Designing a nanobody against a bacterial MmcQ/YjbR family DNA-binding protein

Target, the bacterial MmcQ/YjbR family DNA-binding protein: MRRDFSKTEALMTSLRALCANLPGSEEYVMVHHPAFRVGKKPFAIAGLADTREEPTLTINLGPMMQGELLDDPRFVRSPYIGRHGWVTVQAKALKKVELQRLVLDSWRRVASKKHLKERDGDGIEER

Starting nanobody and first reference, numbered sequentially along the chain: QVQLQESGGGLVQPGGSLRLSCAASGTENFSFNMGWYRQAPGKERELVASISYDGTTKYAESVEGRFTISRDNVKNTLYLQMNSLKPEDTAMYYCRDFLRGSWGQGTQVTVSS

This is the structural model for those sequences.
Amino acid sequence: MRRDFSKTEALMTSLRALCANLPGSEEYVMVHHPAFRVGKKPFAIAGLADTREEPTLTINLGPMMQGELLDDPRFVRSPYIGRHGWVTVQAKALKKVELQRLVLDSWRRVASKKHLKERDGDGIEER
Amino acid sequence: QVQLQESGGGLVQPGGSLRLSCAASGTENFSFNMGWYRQAPGKERELVASISYDGTTKYAESVEGRFTISRDNVKNTLYLQMNSLKPEDTAMYYCRDFLRGSWGQGTQVTVSS
Repeated sequence: MRRDFSKTEALMTSLRALCANLPGSEEYVMVHHPAFRVGKKPFAIAGLADTREEPTLTINLGPMMQGELLDDPRFVRSPYIGRHGWVTVQAKALKKVELQRLVLDSWRRVASKKHLKERDGDGIEER
Repeated sequence: QVQLQESGGGLVQPGGSLRLSCAASGTENFSFNMGWYRQAPGKERELVASISYDGTTKYAESVEGRFTISRDNVKNTLYLQMNSLKPEDTAMYYCRDFLRGSWGQGTQVTVSS
């Protein structure tokens, strides 16, 4: 069944607004999914649950955070990439502030020192 | 970079209570999940309790019912309320940000019989 990407519109609107404030972020297509990366490293992937056609968010929070989140029934190990710290959650299961925090956390894991300073230090050198 | 500072430890008698606090330095918020670990002399660090951004908690079996983890997302502060303390709770207690993996210096809890 071909996925209907129109159902990800609200999620993508939220992600675009959030990522506009995350230095170095770039929207792109990752294996047929809308996604975001920084320094060519993906940190957020939008998709659809196959059987329910519900928007999903897939993020990499590392194995320690993944271990904690997998006890929450909203989160599952991501197919194919889950052993690398990726989790998947239906977007509607998240409050807005939860979505924002998870995406920010994922971006922080892959952002460079320069991008982290740009967000936190407004480009000011801290030497 | 997040620097974590634990406080609130001390010496108490068995059955006593302590409240530990952990604050993050700078402008960075705690990550989605935070936790308390402890390390007794000669033992490995162990997870005591964790809490997610939405308030969902988990506890080690040895402390369940006696300890309560909580977080204040406005103050960016993590707490561990420890009641009915036992000598086996004696340890250095550390807060940890599960995204970053770094540790604070810890705060000592000593329960002497």

All structures and effects on binding here are computational predictions, not measurements.

Round 1. What happens when the binder takes Y53->W in CDR2, with F98->Y and G101->D in CDR3?

Result: The set is predicted to be strongly deleterious. In the reference, Y53 rests against target V97 and R101, F98 covers target M64, M65 and E68, and G101 grazes target M64. Larger or more polar groups may fit poorly here, but the variant has no reliable pose to confirm this.

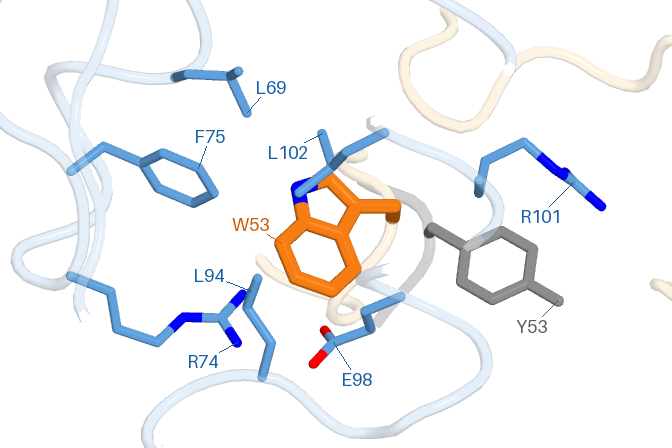
Y53->W overlaid on the reference pose near target E98 and R101, with the old side chain gray, the new one orange and target residues blue. These views use one predicted model apiece and draw its polar contacts as dashes; the text goes by what most predictions agree on, which may be fewer bonds.

Round 2. How do the CDR1 mutations F30->D and F32->H fare?

Result: They are computed to be highly unfavorable, leaving the binder's placement uncertain. F30 hydrogen-bonds to target R101 through its backbone, which aspartate could also do. F32 nestles among target M65, L69, E98, R101 and L102, a largely nonpolar site that histidine probably suits less well.

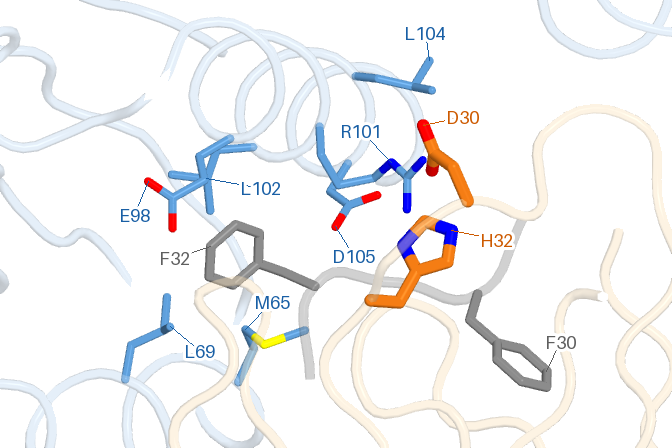
F30->D and F32->H overlaid on the reference pose beside target L69, R101 and L102.

Round 3. What follows from E28->S and N33->L in CDR1, plus Y53->F in CDR2?

Result: A large benefit is predicted, and this becomes the reference. L33 meets target M65 and E68 as asparagine did, but offers the methionine a nonpolar partner. F53 stays against target V97 and R101 without its hydroxyl. Serine at 28 gives up a salt bridge to target R108 but removes a negative charge near target D120. Elsewhere, binder T27 gains a hydrogen bond to the target D120 backbone and binder L99 reaches target M65, while binder S50 loses its bond to target E68. No single mutation can take the credit.

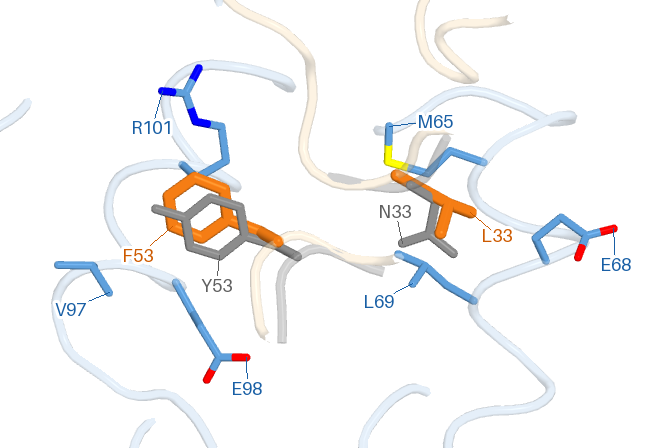
Y53->F and N33->L with target M65, E68, V97 and R101.

Round 4. What is the effect of L33->N with S50->Y in CDR2?

Result: The pair is predicted to be very deleterious, and no dependable complex emerges. Asparagine takes away the nonpolar contact with target M65, while tyrosine may crowd the spot where binder S50 just brushes target E68.

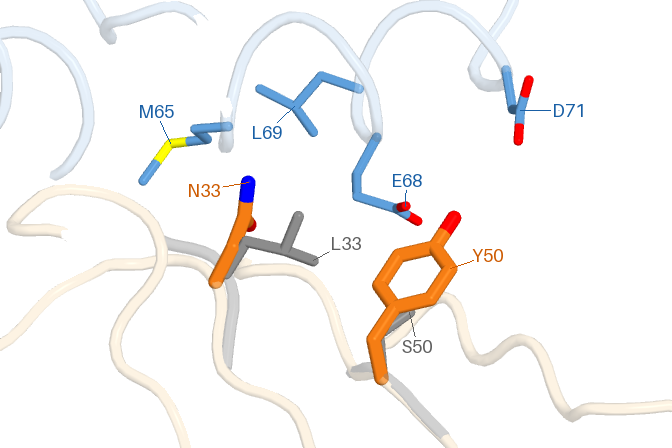
L33->N and S50->Y overlaid on the reference pose near target M65 and E68.

Round 5. How does the binder respond to F32->L, F98->P and G101->N?

Result: The computed effect is strongly unfavorable. Gone are the rings that lay against target L69 and L102 (F32) and target M64 and M65 (F98). Proline could also distort CDR3, though the pose is too uncertain to tell.

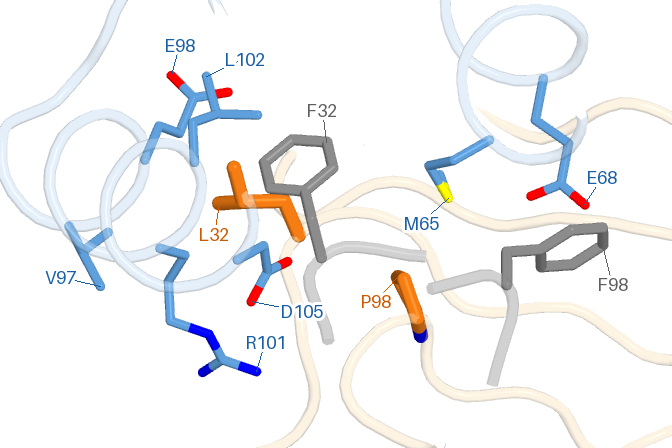
F32->L and F98->P with target M65, E68, R101 and L102.

Round 6. What do F53->Y and the CDR3 mutation L99->K do?

Result: They are predicted to be highly deleterious, with no trustworthy pose. Binder L99 lies against target L61, M65, D105 and R109, so lysine would put a charge beside nonpolar residues and an arginine. The hydroxyl also returns near target V97.

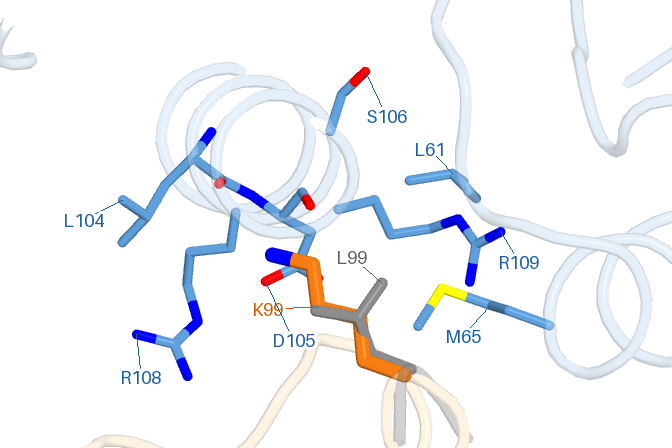
L99->K overlaid on the reference pose among target L61, M65, D105 and R109.

Round 7. What about S28->D and S31->M in CDR1, with D54->S in CDR2?

Result: This combination is computed to be very unfavorable and cannot be placed with confidence. Serine cannot keep binder D54's salt bridge to target R74. Methionine adds bulk where S31 skims target M65, R101 and D105, and position 28, which had no lasting contact, turns acidic again. Any of these could contribute.

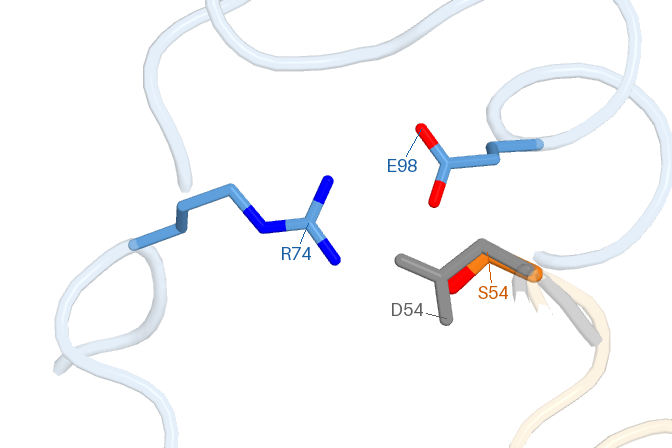
D54->S overlaid on the reference pose near target R74 and E98.

Round 8. What comes of T27->A in CDR1 and S50->N?

Result: The pair is predicted to be neutral, so the reference stays. Alanine loses the hydrogen bond to the target D120 backbone. N50 forms one with target E68, while binder K58 loses its salt bridge to that glutamate. These changes may offset each other, or each may matter little.

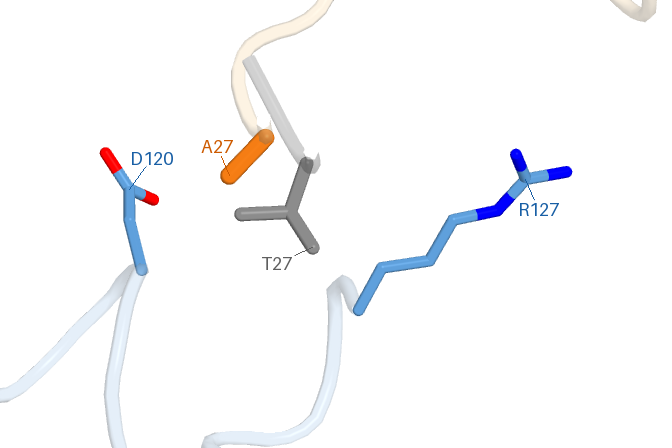
T27->A with target D120 and R127.

Round 9. How does CDR1 handle S28->R, S31->T and L33->Y?

Result: A strongly deleterious effect is predicted, and the pose is unreliable. All the new side chains are larger. Tyrosine may be too bulky for leucine's place against target M65 and E68, but its effect cannot be separated from the others.

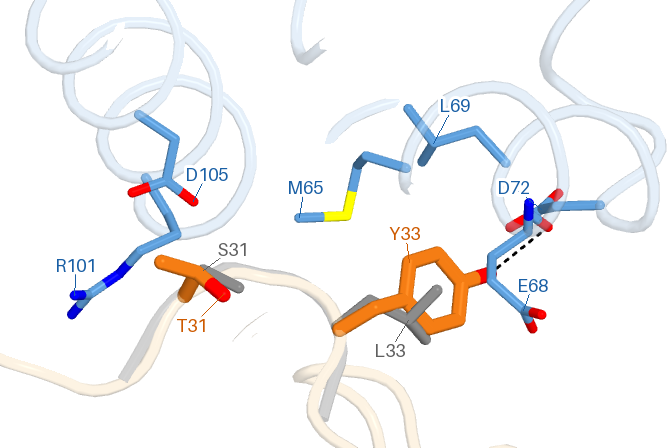
L33->Y and S31->T with target M65, E68, R101 and D105.

Round 10. What happens with N29->S and L33->I in CDR1, plus T56->R in CDR2?

Result: The set is computed to be favorable and becomes the reference. Whereas T56 had no stable contact, R56 hydrogen-bonds to the target D71 backbone and lies against target D72, an acidic stretch that plausibly suits arginine. I33 adds target L69 to its contacts with M65 and E68. S29 touches target R101 more lightly than asparagine did, and binder S50 regains its bond to target E68.

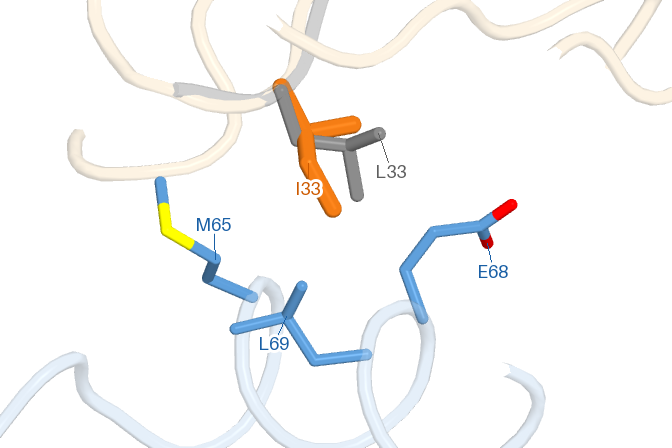
L33->I with target M65, E68 and L69.

Round 11. What is the outcome of S28->N and I33->N, with D97->T in CDR3?

Result: It is predicted to be very deleterious, with no convincing pose. Binder S28 and D97 hardly touch the target, whereas I33 sits against target M65, E68 and L69. As in round 4, a polar amide at 33 is a likely culprit.

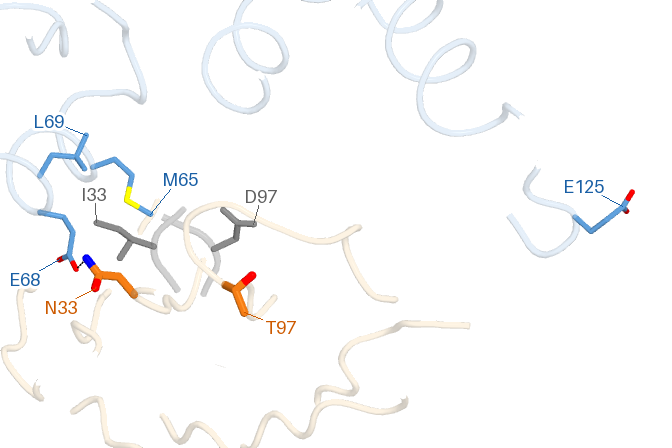
I33->N and D97->T with target M65, E68, L69 and E125.

Round 12. How do the CDR3 mutations R96->K, D97->S and F98->Y perform?

Result: Their predicted effect is neutral, and they are not carried forward. K96 still leans on target M64, Y98 keeps phenylalanine's contacts with target M64, M65 and E68, and position 97 loses only a glancing touch. Tyrosine at 98 is tolerated here, which suggests that round 1's loss came from its companions.

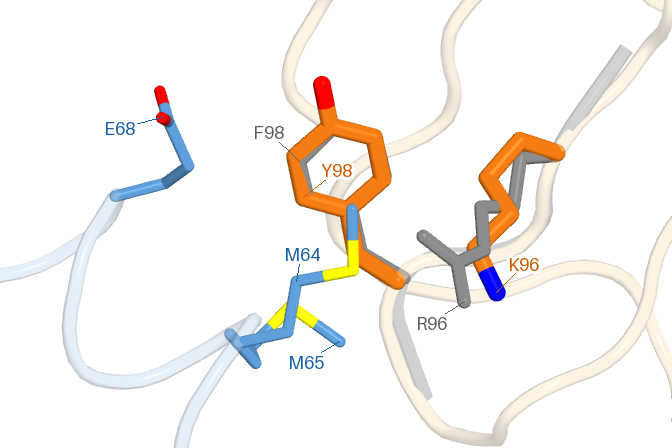
F98->Y and R96->K with target M64, M65 and E68.

Round 13. What do F30->W, F53->W and R96->E bring?

Result: They are computed to be highly unfavorable, and the binding mode is unresolved. Tryptophan may be oversized against target V97 and R101, which would also fit round 1. However, the larger ring at 30, near target R101, and the charge reversal at 96, beside target M64, could contribute too.

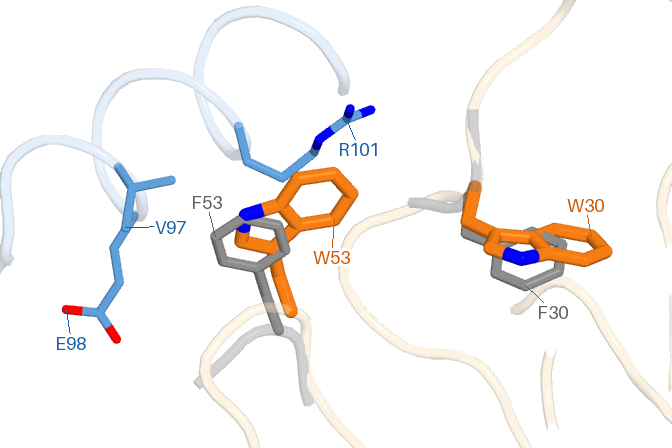
F53->W and F30->W with target V97, E98 and R101.

Round 14. What is the effect of T27->D, L99->Q and R100->Y?

Result: The set is predicted to be deleterious. Q99 hydrogen-bonds to the target D105 backbone but gives up leucine's packing with target L61 and M65, probably a poor trade. D27 loses a faint contact with target D120, and CDR3 position 100 only grazes the target before and after.

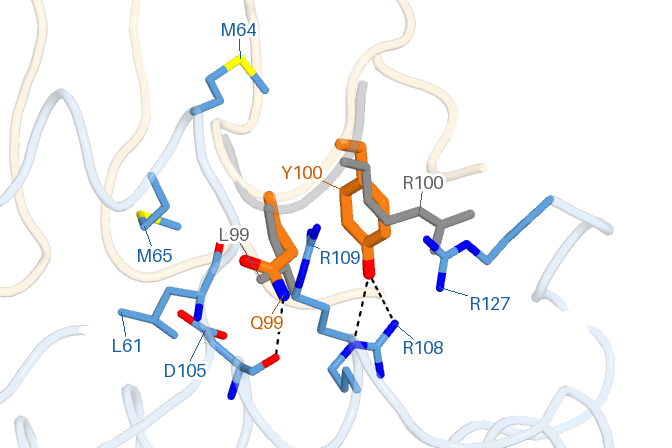
L99->Q and R100->Y with target L61, M65, D105 and R108.

Round 15. How do K58->R in CDR2 and L99->E fare?

Result: The computed effect is unfavorable. R58 preserves lysine's salt bridges to target E68 and D71, so suspicion falls on position 99. Glutamate gains a hydrogen bond to the target R109 backbone, but loses target L61 and brings a negative charge against target D105.

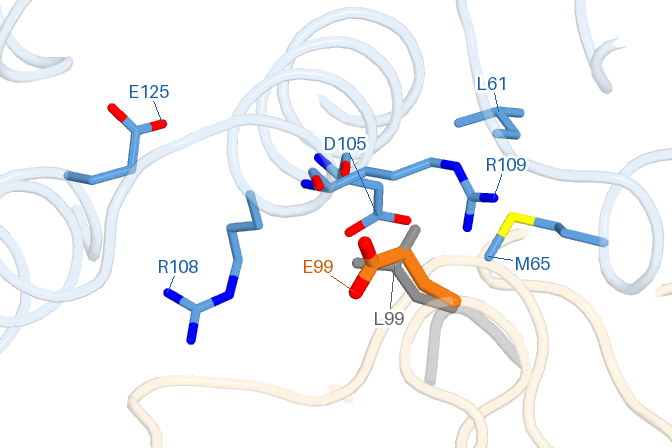
L99->E with target L61, M65, D105 and R109.

Round 16. What follows from F32->G, F53->Y and F98->M?

Result: The prediction is strongly deleterious, with no settled pose. Glycine would leave the site around target L69 and L102 empty, probably the main cost. The hydroxyl at 53 and the loss of the ring against target M65 at 98 may add to it.

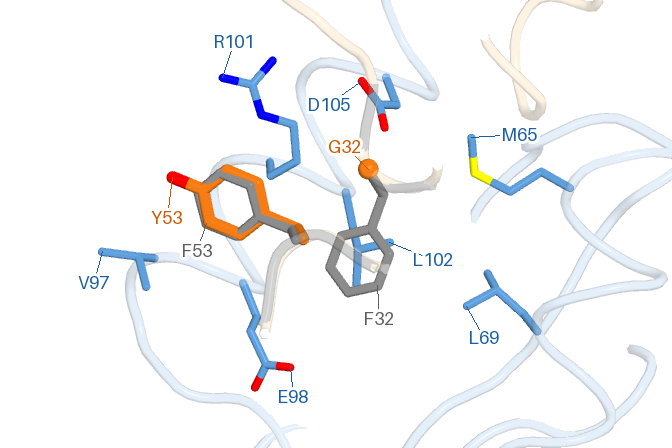
F32->G and F53->Y overlaid on the reference pose near target L69, V97, R101 and L102.

Round 17. What happens with I33->L and the CDR2 mutation S52->E?

Result: The pair is predicted to be beneficial and becomes the reference. S52 had no persistent contact, but E52 rests against target L69 and D72 and forms a salt bridge with target R74, which may outweigh the nearby negative charges of target D72 and E98. L33 keeps target M65 and E68 but lets go of L69, and binder F32 now reaches target F75.

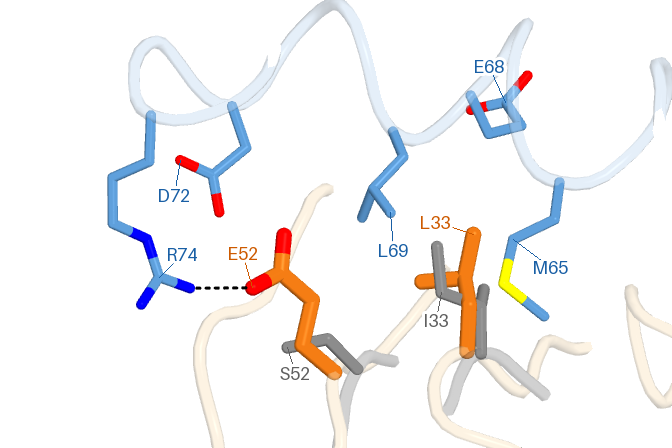
I33->L and S52->E with target M65, L69, D72 and R74.

Round 18. How does CDR2 respond to E52->V and R56->H?

Result: The change is computed to be very unfavorable. V52 loses the salt bridge to target R74, and H56 loses the one that arginine made with target D72. Both shorter side chains make only faint contact, suggesting that this target loop rewards reach and complementary charge.

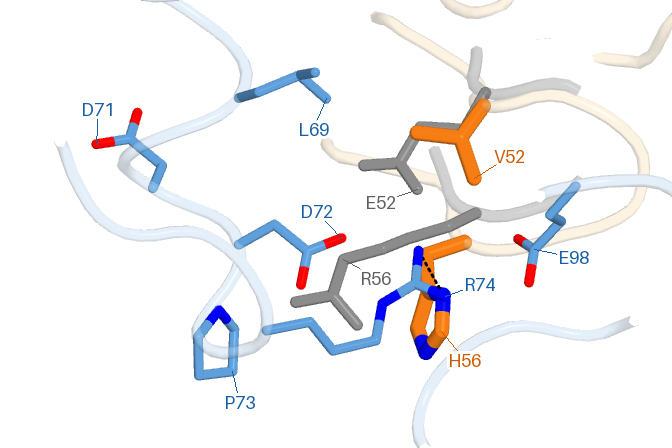
E52->V and R56->H with target L69, D72 and R74.

Round 19. What comes of S31->Q, F53->R and D54->N?

Result: They are predicted to be strongly deleterious, and no credible pose is found. Arginine at 53 would place a positive charge beside target R101, and asparagine cannot keep the salt bridge that binder D54 now makes with target K95. Glutamine also adds bulk near target D105.

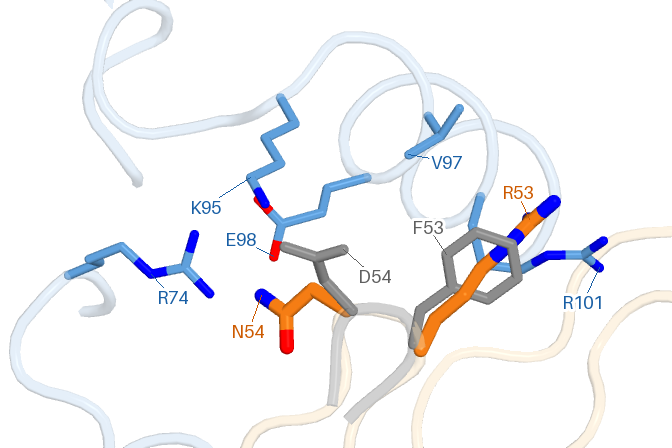
D54->N and F53->R overlaid on the reference pose near target K95, V97 and R101.

The best design overall comes from round 17 and is predicted to be far better than the start, with a confidently modelled interface. It carries E28->S, N29->S, N33->L, S52->E, Y53->F and T56->R.

Final nanobody: QVQLQESGGGLVQPGGSLRLSCAASGTSSFSFLMGWYRQAPGKERELVASIEFDGRTKYAESVEGRFTISRDNVKNTLYLQMNSLKPEDTAMYYCRDFLRGSWGQGTQVTVSS

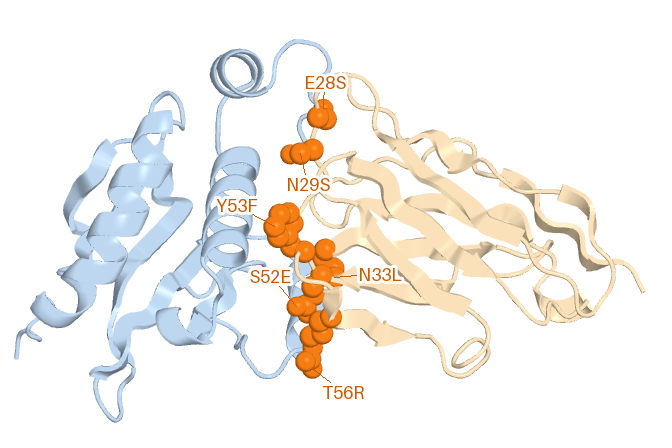
The final complex, with the target pale blue, the binder pale orange and side chains that differ from the start as orange spheres.

What does this target want from a binder? Most mutations were tested in groups, so preferences at single positions are inferences. The predictions favor a nonpolar core against the target's helices: phenylalanine at binder position 32 among target L69, F75 and L102, leucine or isoleucine at 33 and phenylalanine or tyrosine at 98 against target M65 and E68, phenylalanine at 53 against target V97 and R101, and leucine at 99 against target L61 and M65.

Around that core they favor complementary charges: binder E52 for target R74, D54 for target K95, R56 for target D72, and K58 for target E68 and D71. Serines at binder positions 28, 29 and 31 suit the best design, with S29 hydrogen-bonding to target R101 and R108. The predictions argue against shrinking F32, putting polar or charged side chains at 33 or 99, placing tryptophan or arginine at 53, and stripping the charges from CDR2.